The target was the phytocyanin domain of early nodulin-like protein 14 from Arabidopsis thaliana.

Target sequence: NEVTVGGKSGDWKIPPSSSYSFTEWAQKARFKVGDFIVFRYESGKDSVLEVTKEAYNSCNTTNPLANYTDGETKVKLDRSGPFYFISGANGHCEKGQKLSLVVIS

Starting antibody Fv, numbered sequentially along each chain: VH: QVQLVQSGAEVKKPGSSVKVSCKASGYTFTDFSMNWVRQAPGQGLEYLGIINPGIGNTNYNEKFKGRVTITADKSTSTAYMELSSLRSEDTAVYYCARLSFYEGGGEESTSVWGQGTMVTVSS VL: DVVMTQSPLSLPVTLGQPASISCRSSQSVVDFYGDTLLYWFQQRPGQSPRRLIYQVSNRSSGVPDRFSGSGSGTDFTLKISRVEAEDVGVYYCMQRGEDLGTFGQGTKLEIK

Co-folded model of the target and the binder:
């Protein structure tokens, strides 16, 4: 199963309002091991970083667990438990371009 | 159990300020928006504003811009709404609410409202 | 600002009969993600509001199936197929599209 971040628009970008949360939006889905989460963005102007919980909370873009720049990033959720993603673009995570989710087996 | 517990009733004079607290429990505070809504006696519901507690960003009803401030304390899972320059027409019950806007599989994720905080503004 | 207009504002209904409440928005209530964030709330006398319907047509947990929501664009409807005594209260539509939410004026449902 695939879930595209940003719903029908499919855009991984700074949310248009400070009250939006990708994490809250993602509560719509019950993620299972083997599912994919898909990020769409302009290659060269944005990125997807998989990070630790600590880096997620602080928007720390150094030393990510994985760094994706390909413009259409499909991440296989290959284990249960939490996953944390932030934008690697300067200032974007602090403006709400971040997502946490929990995968169930 | 998801629960929102608000501070107690207040009586205020015109021109003063009030700060209402809303303590959340039973869920991850930073994952859901916190909403503030009021209801004057015999009147309908009126939205004041919203905060994303994870990043601290807010949006306010234009009617109250400049008078309302909404904040969140992540360490205590508590949201606050402060309304300044109070007038008699600000007399109302003030609610905090988790409205769960993006709920998909929502059997356990109904909206939760605080018990309400009566604020009376009188000279 | 998005204005939500309900009609009727007062709705006397005979027990067992259907009821219908209309809600119209001044503009689209589709959000950044493409979801239609239109909600219906019930406030029984002396109680805090509770959500009946989320995202146009989905019943919240514990809401009887006699309640249904429908609509698209800017026109939305809450229907109660057979009104019961416990349905007395005020019903609000609410939107939360791209920005801050707004409530309709409320519809007071009474048994006549």
């Amino acid at each position: 199963n695939e879930v595209t971040v940003g719903g029908k628009s499919g855009d991984w970008k700074i949310p248009p309002s400070s009250s939006y949360s990708f994490t809250e939006w993602a509560q719509k889905a019950r993620f299972k091991v083997g599912d994919f989460i898909v990020f769409r963005y302009e290659s060269g102007k944005d990125s997807v970083l998989e990070v630790t919980k600590e880096a997620y909370n602080s928007c720390n873009t150094t030393n990510p667990l994985a760094n994706y720049t390909d413009g259409e990033t499909k991440v296989k959720l290959d284990r249960s438990g939490p996953f944390y993603f932030i934008s690697g673009a300067n200032g974007h995570c602090e403006k709400g371009q971040k997502l946490s989710l929990v995968v169930i087996s | 159990q998801v629960q929102l517990v608000q501070s107690g009733a207040e009586v205020k004079k015109p021109g003063s300020s009030v700060k209402v607290s809303c303590k959340a429990s039973g869920y991850t505070f930073t994952d859901f928006s916190m909403n503030w809504v009021r209801q004057a006696p015999g009147q309908g519901l009126e939205y004041l504003g919203i905060i994303n507690p994870g990043i601290g960003n807010t949006n306010y009803n234009e009617k109250f811009k400049g008078r309302v401030t909404i904040t969140a304390d992540k360490s205590t899972s508590t949201a606050y709404m402060e309304l300044s320059s109070l007038r008699s027409e600000d007399t109302a019950v003030y609610y905090c609410a988790r409205l769960s806007f993006y709920e998909g599989g929502g059997e356990e994720s109904t909206s939760v409202w605080g018990q309400g905080t009566m604020v009376t503004v009188s000279s | 600002d998005v204005v939500m207009t309900q009609s009727p504002l007062s709705l006397p209904v005979t027990l067992g009969q259907p009821a219908s409440i209309s809600c119209r928005s001044s503009q689209s209530v589709v959000d950044f993600y493409g979801d239609t964030l239109l909600y219906w709330f019930q406030q029984r006398p002396g109680q805090s509001p509770r959500r009946l319907i989320y995202q146009v047509s989905n019943r919240s947990s514990g809401v009887p199936d006699r309640f249904s929501g429908s609509g698209s664009g800017t026109d939305f409807t809450l229907k109660i197929s057979r009104v019961e005594a416990e349905d007395v209260g005020v019903y609000y539509c609410m939107q939360r599209g791209e920005d801050l939410g707004t409530f309709g004026q409320g519809t007071k449902l009474e048994i006549k």

All structures and binding effects described here were computed and would need experimental confirmation.

## Mutant 1

The heavy chain received tyrosine in place of Asn59, which had hydrogen-bonded to target Ser17 and Ser19. The light chain received threonine in place of Tyr33, which had packed against target Gly6, Phe22 and Trp25, and glutamate in place of Gly34, near target Lys8. All told, the mutant was predicted to bind much like the starting design, which remained the reference, or best design so far. Tyr59 and Thr33 lost their predecessors' hydrogen bonds, but new ones, including one from Glu34 to target Ser9, may have compensated.

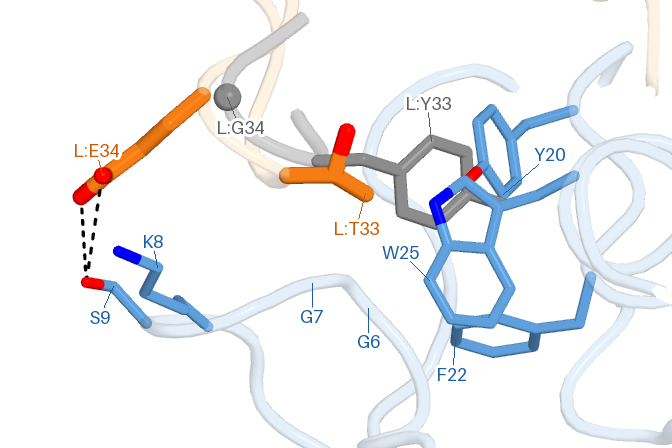
Light-chain Thr33 and Glu34 near target Gly6 to Ser9, with old side chains gray, new ones orange and target residues blue. Each close-up shows one of several predicted models, with close polar atoms joined by dashes; some don't hold up in repeat predictions, and the text doesn't count them.

## Mutant 2

The edits were aspartate in place of heavy-chain Glu103, glycine in place of light-chain Asp31 and phenylalanine in place of light-chain Tyr33. The old residues had respectively grazed target Lys28, rested against Tyr20 and contacted Phe22 and Trp25. Taken together, the edits appeared to favor predicted binding and were carried forward. Phe33 traded hydrogen bonds to the target Ser21 and Phe22 backbone for packing against Tyr20 and Ser21. Glycine may have let the loop settle, although no edit was isolated.

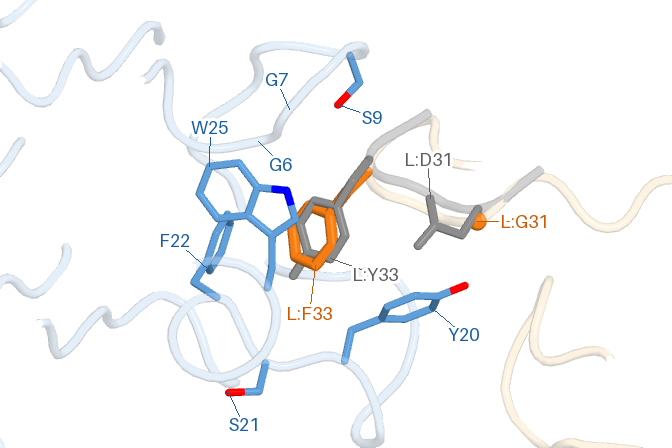
Light-chain Phe33 and Gly31 with target Tyr20, Phe22 and Trp25.

## Mutant 3

Threonine was placed instead of heavy-chain Asn57, which had rested against target Ser18. If adopted, the edit was expected only to match the reference, and it was set aside. Thr57 kept that packing and added a backbone hydrogen bond, suggesting that either small polar residue could serve.

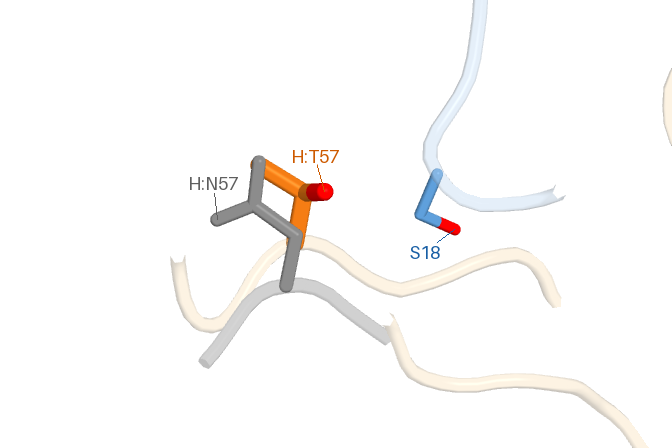
Heavy-chain Thr57 with target Ser18.

## Mutant 4

The heavy chain received alanine in place of Ser100, which had grazed target Glu24, and asparagine in place of Gly104, which had lightly touched target Gln27, Lys28 and Arg30. With these edits, the binder was predicted to bind more avidly and became the reference. Ala100 made no stable contact, whereas Asn104 hydrogen-bonded to the target Gln27 backbone and packed against Lys28 and Arg30. Its added reach offered a plausible, though untested, explanation.

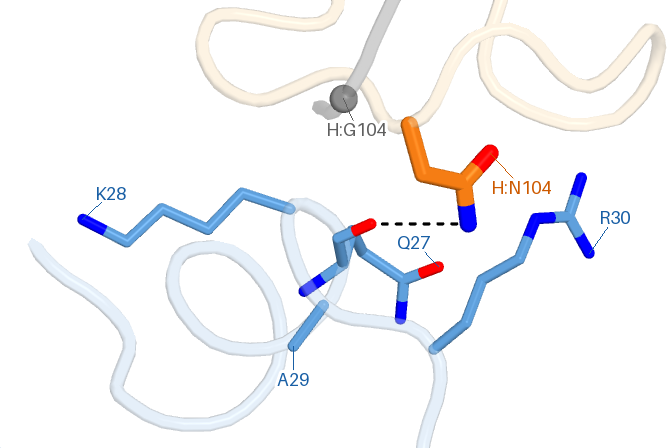
Heavy-chain Asn104 with target Gln27 to Arg30.

## Mutant 5

This mutant carried glutamate in place of heavy-chain Asn52, loosely adjoining target Ser18, Tyr20 and Ser21, and alanine in place of light-chain Arg96, which had hydrogen-bonded to the target Ser19 backbone. Once both were in the sequence, computed affinity was essentially unchanged, and neither was kept. Glu52 gained a bond to the target Ser21 backbone, perhaps offsetting the one lost with arginine.

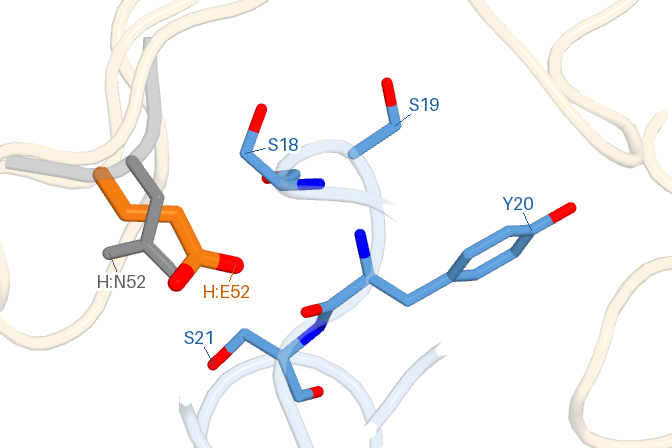
Heavy-chain Glu52 with target Ser18 to Ser21.

## Mutant 6

The heavy chain received tyrosine in place of Phe101, which had grazed target Glu24, and aspartate in place of Tyr102, which had packed against target Glu24, Trp25 and Lys28. For this pair, predicted binding went down, and the reference stood. Asp102 contacted only Lys28. Although Tyr101 took over the other packing, heavy-chain Ser33 lost its bonds to target Glu24. A short carboxylate probably substituted poorly for a broad ring.

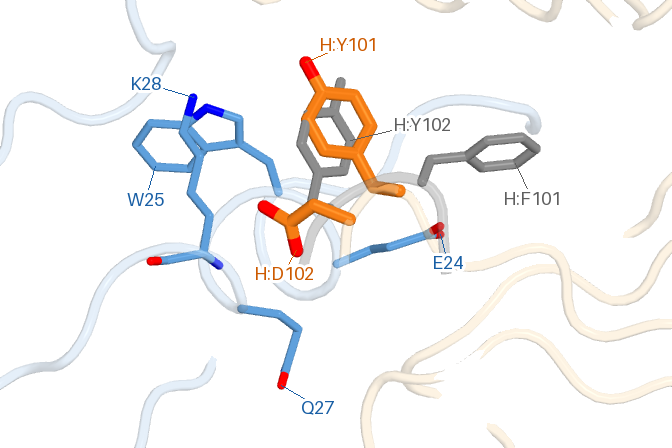
Heavy-chain Asp102 and Tyr101 with target Glu24, Trp25 and Lys28.

## Mutant 7

The light chain received lysine in place of Phe32, which had lain against target Lys13, Pro16, Tyr20 and Phe22, and aspartate in place of Gly97, whose backbone had bonded to target Tyr20. All told, the mutant was predicted to bind more weakly and was discarded. Lys32 lost the Lys13 and Phe22 contacts, Asp97 had no stable partner, and the binder shifted. Either charge may have suited this largely nonpolar patch poorly.

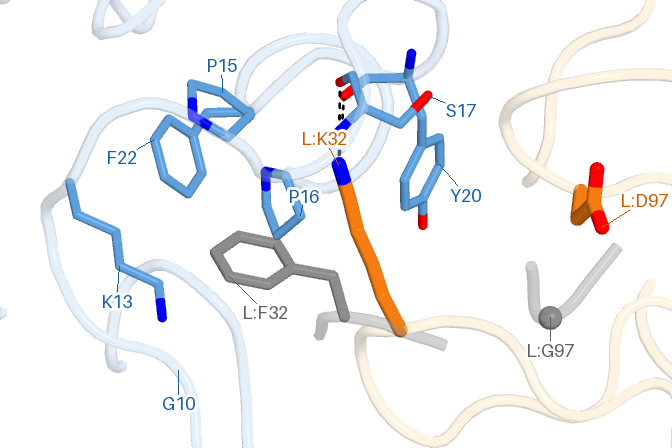
Light-chain Lys32 and Asp97 with target Lys13, Pro16 and Tyr20.

## Mutant 8

Glutamate in place of heavy-chain Ile50, which had contacted target Ser19, accompanied threonine in place of light-chain Phe32, the ring against target Pro16 and Tyr20. Taken as a pair, the edits appeared to disfavor predicted binding strongly and were dropped. The binder could not be placed reliably, so lost hydrophobic packing remained only a possible cause.

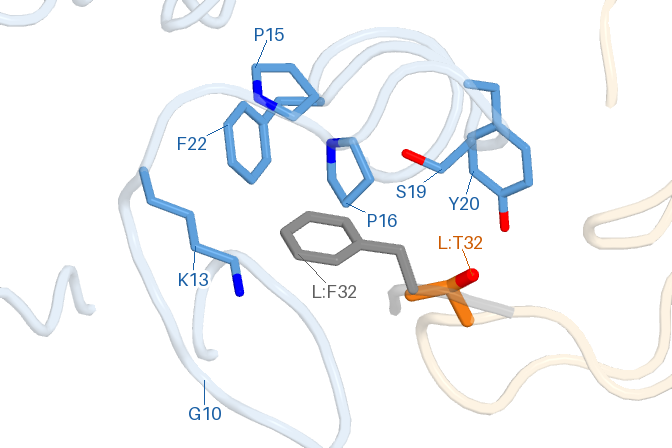
Light-chain Thr32 with target Lys13, Pro16, Tyr20 and Phe22.

## Mutant 9

Leucine in place of heavy-chain Tyr102, which had covered target Glu24, Trp25 and Lys28, accompanied alanine in place of light-chain Arg96, the partner of target Ser19. Had these edits gone ahead, predicted binding would have fallen far below that of the reference. No dependable binding geometry emerged. Because Ala96 had been tolerated in mutant 5, albeit with another edit, suspicion fell on the lost ring.

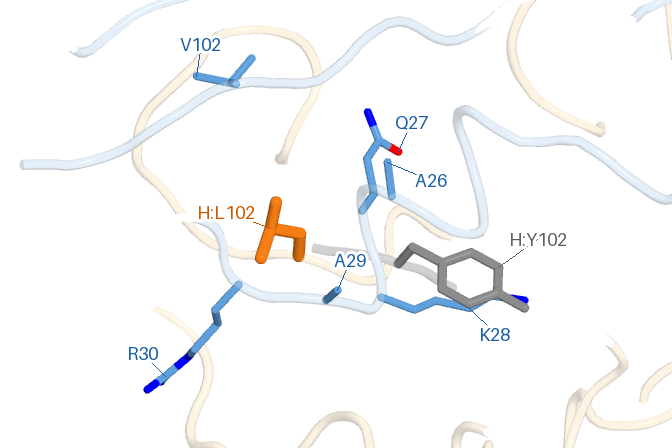
Heavy-chain Leu102 with target Ala26 to Arg30, the old binder superimposed on the new pose.

## Mutant 10

Histidine was introduced in place of heavy-chain Thr58, whose backbone had hydrogen-bonded to target Ser18. With this edit, the binder was expected to bind much as before, and the reference was retained. His58 kept the bond, presumably because it did not involve the side chain.

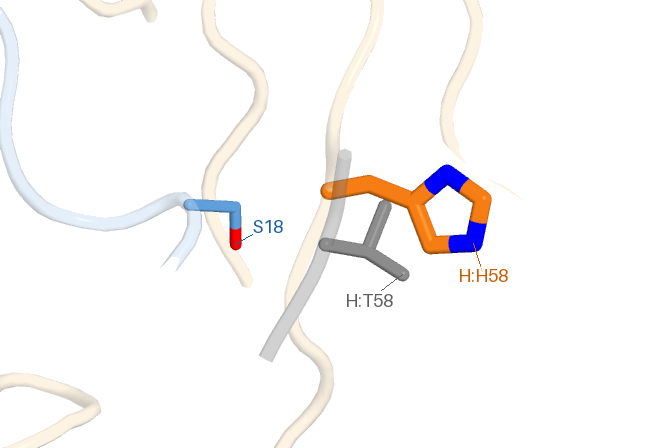
Heavy-chain His58 with target Ser18.

## Mutant 11

The heavy chain received arginine in place of Phe32, glycine in place of Asn104 and serine in place of Gly106. The first had contacted target Glu24 and Gln27, the second Gln27, Lys28 and Arg30, and the third had grazed Arg30. Once these edits were present, computed affinity was about the same, and none was kept. Arg32 retained only Gln27, and positions 104 and 106 disengaged. New packing of heavy-chain Asp103 against target Gln27 and Lys28 may have compensated.

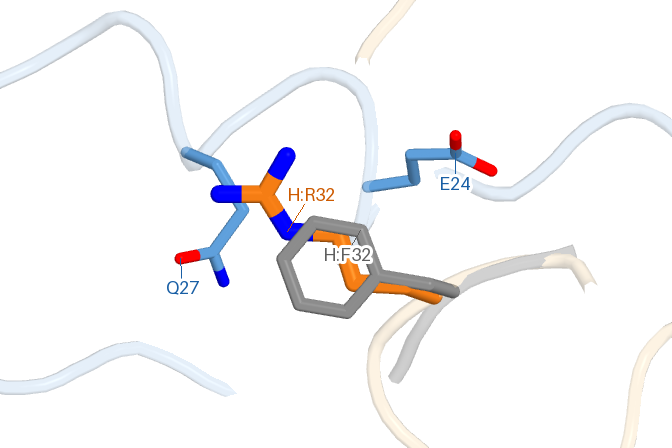
Heavy-chain Arg32 with target Glu24 and Gln27.

## Mutant 12

The light chain received tyrosine in place of Phe33, which had nestled among target Gly6, Tyr20 to Phe22 and Trp25, and asparagine in place of Arg96, bonded to target Ser19. Here, predicted binding stayed put, as did the reference. Tyr33 preserved the packing and bonded to the target Lys8 and Phe22 backbone, while Asn96 only brushed Ser19. Either aromatic ring therefore seemed acceptable.

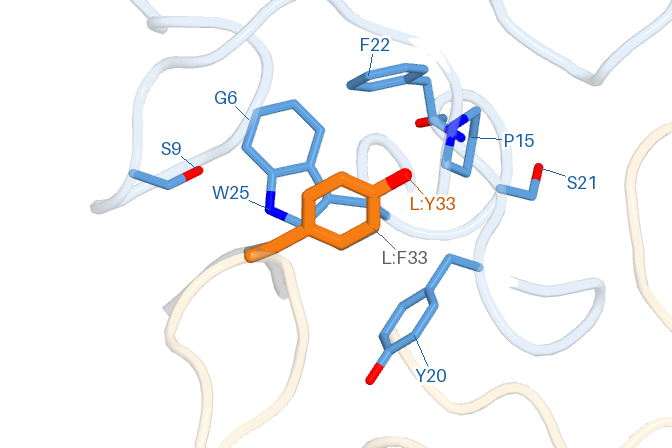
Light-chain Tyr33 with target Gly6, Tyr20, Phe22 and Trp25.

## Mutant 13

Valine was introduced in place of light-chain Gly31, which had only skimmed target Ser9 and Tyr20. All told, the mutant was predicted to bind far more weakly and was rejected. Val31 made no stable contact, and the interface rearranged, costing heavy-chain Ser33 its bonds to target Glu24. A branched side chain may have prevented a loop conformation available to glycine.

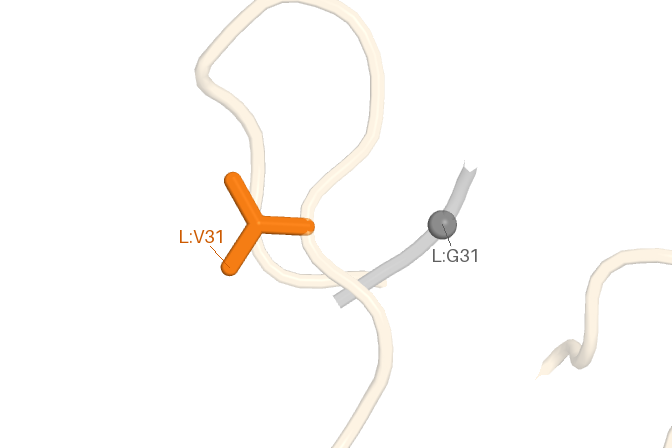
Light-chain Val31, with the old binder superimposed on the new pose and no target residue close enough to draw.

## Mutant 14

Three reversions put glycine in place of heavy-chain Asn104, aspartate in place of light-chain Gly31 and tyrosine in place of light-chain Phe33. The first had engaged target Gln27, Lys28 and Arg30, and the others had adjoined target Tyr20. Taken together, the edits appeared to disfavor predicted binding greatly and were discarded. Asp31 hydrogen-bonded to target Tyr20, but heavy-chain Ser33 and Tyr102 lost contacts with target Glu24. Since the other reversions had been tolerated in mutants 11 and 12, Asp31 was the likeliest cause, although a combined effect remained possible.

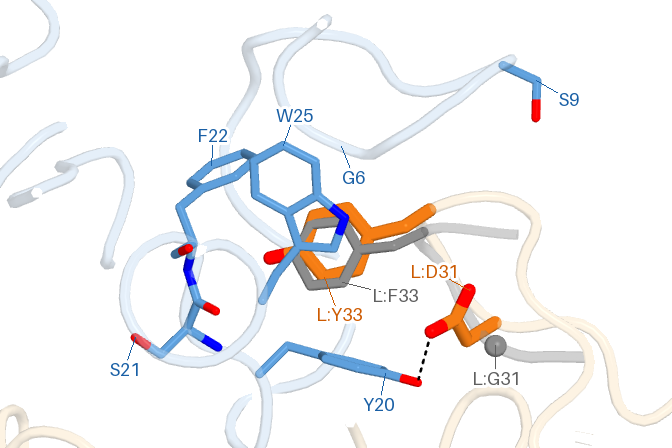
Light-chain Tyr33 and Asp31 with target Tyr20, Phe22 and Trp25.

## Mutant 15

Aspartate was introduced in place of heavy-chain Gly54, which had lacked a stable target contact. If adopted, this edit was predicted to outperform the reference by a wide margin, and it was carried forward. Asp54 packed against target Lys98 and formed a salt bridge with it, while heavy-chain Glu108 gained another with target Arg30. Charge pairing at a previously unused position probably explained the gain.

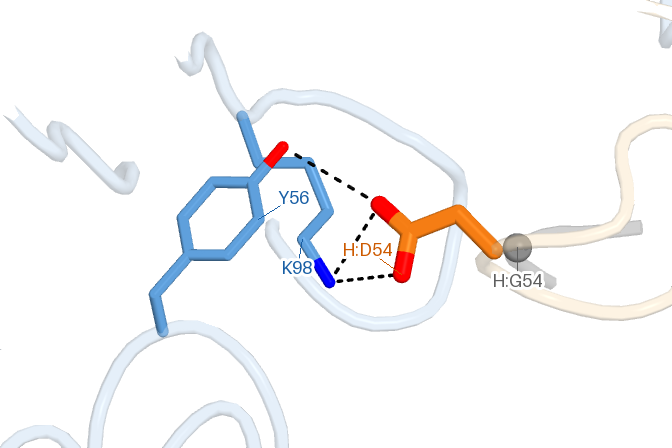
Heavy-chain Asp54 with target Tyr56 and Lys98.

## Mutant 16

Glutamine was introduced in place of heavy-chain Glu108, the salt-bridge partner of target Arg30. With this edit, the binder was expected to bind about as avidly, and glutamate was retained. Gln108 lost the bridge and merely grazed target Gln27, suggesting that this charge pair contributed little.

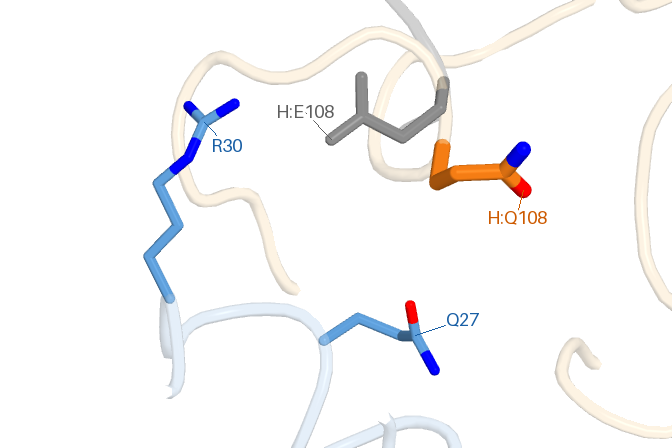
Heavy-chain Gln108 with target Gln27 and Arg30.

## Mutant 17

Serine was introduced in place of light-chain Glu98, which had lightly touched target Tyr20. Once it was in the sequence, predicted affinity was effectively unchanged, and the reference stood. Ser98 only brushed target Ser19 and Tyr20, consistent with a peripheral side chain.

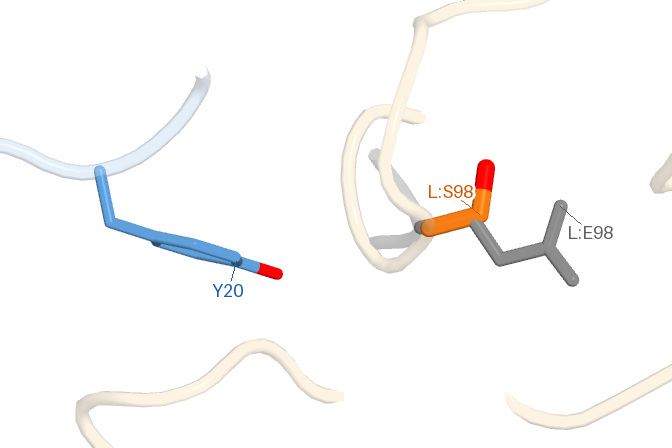
Light-chain Ser98 with target Tyr20.

## What the predictions favored

The best design was mutant 15, predicted to bind far more strongly than the starting antibody, with a confidently modelled interface. It carried heavy-chain Asp54, Ala100, Asp103 and Asn104, and light-chain Gly31 and Phe33.

Final sequence: VH: QVQLVQSGAEVKKPGSSVKVSCKASGYTFTDFSMNWVRQAPGQGLEYLGIINPDIGNTNYNEKFKGRVTITADKSTSTAYMELSSLRSEDTAVYYCARLAFYDNGGEESTSVWGQGTMVTVSS VL: DVVMTQSPLSLPVTLGQPASISCRSSQSVVGFFGDTLLYWFQQRPGQSPRRLIYQVSNRSSGVPDRFSGSGSGTDFTLKISRVEAEDVGVYYCMQRGEDLGTFGQGTKLEIK

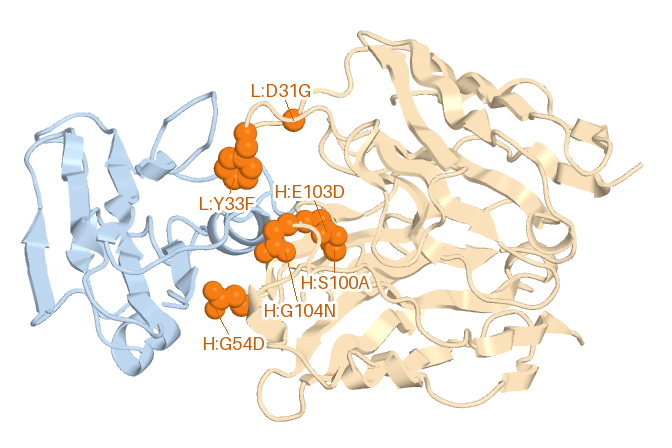
The final complex, with the target pale blue, the binder pale orange and side chains differing from the start as orange spheres.

The predictions favored aromatic residues at light-chain positions 32 and 33 and heavy-chain position 102, covering the target surface around Pro16, Tyr20, Phe22 and Trp25. Around this core, they favored hydrogen bonds from heavy-chain Ser33 to target Glu24 and, less certainly, from heavy-chain Asn104 to target Gln27. The clearest single preferences were aspartate at heavy-chain position 54, facing target Lys98, and glycine at light-chain position 31. Heavy-chain positions 57, 58 and 108 and light-chain position 98 tolerated the polar alternatives tried. The predictions argued against adding a side chain at light-chain position 31 and, on the evidence of combined edits, against replacing light-chain Phe32 or heavy-chain Tyr102 with nonaromatic residues.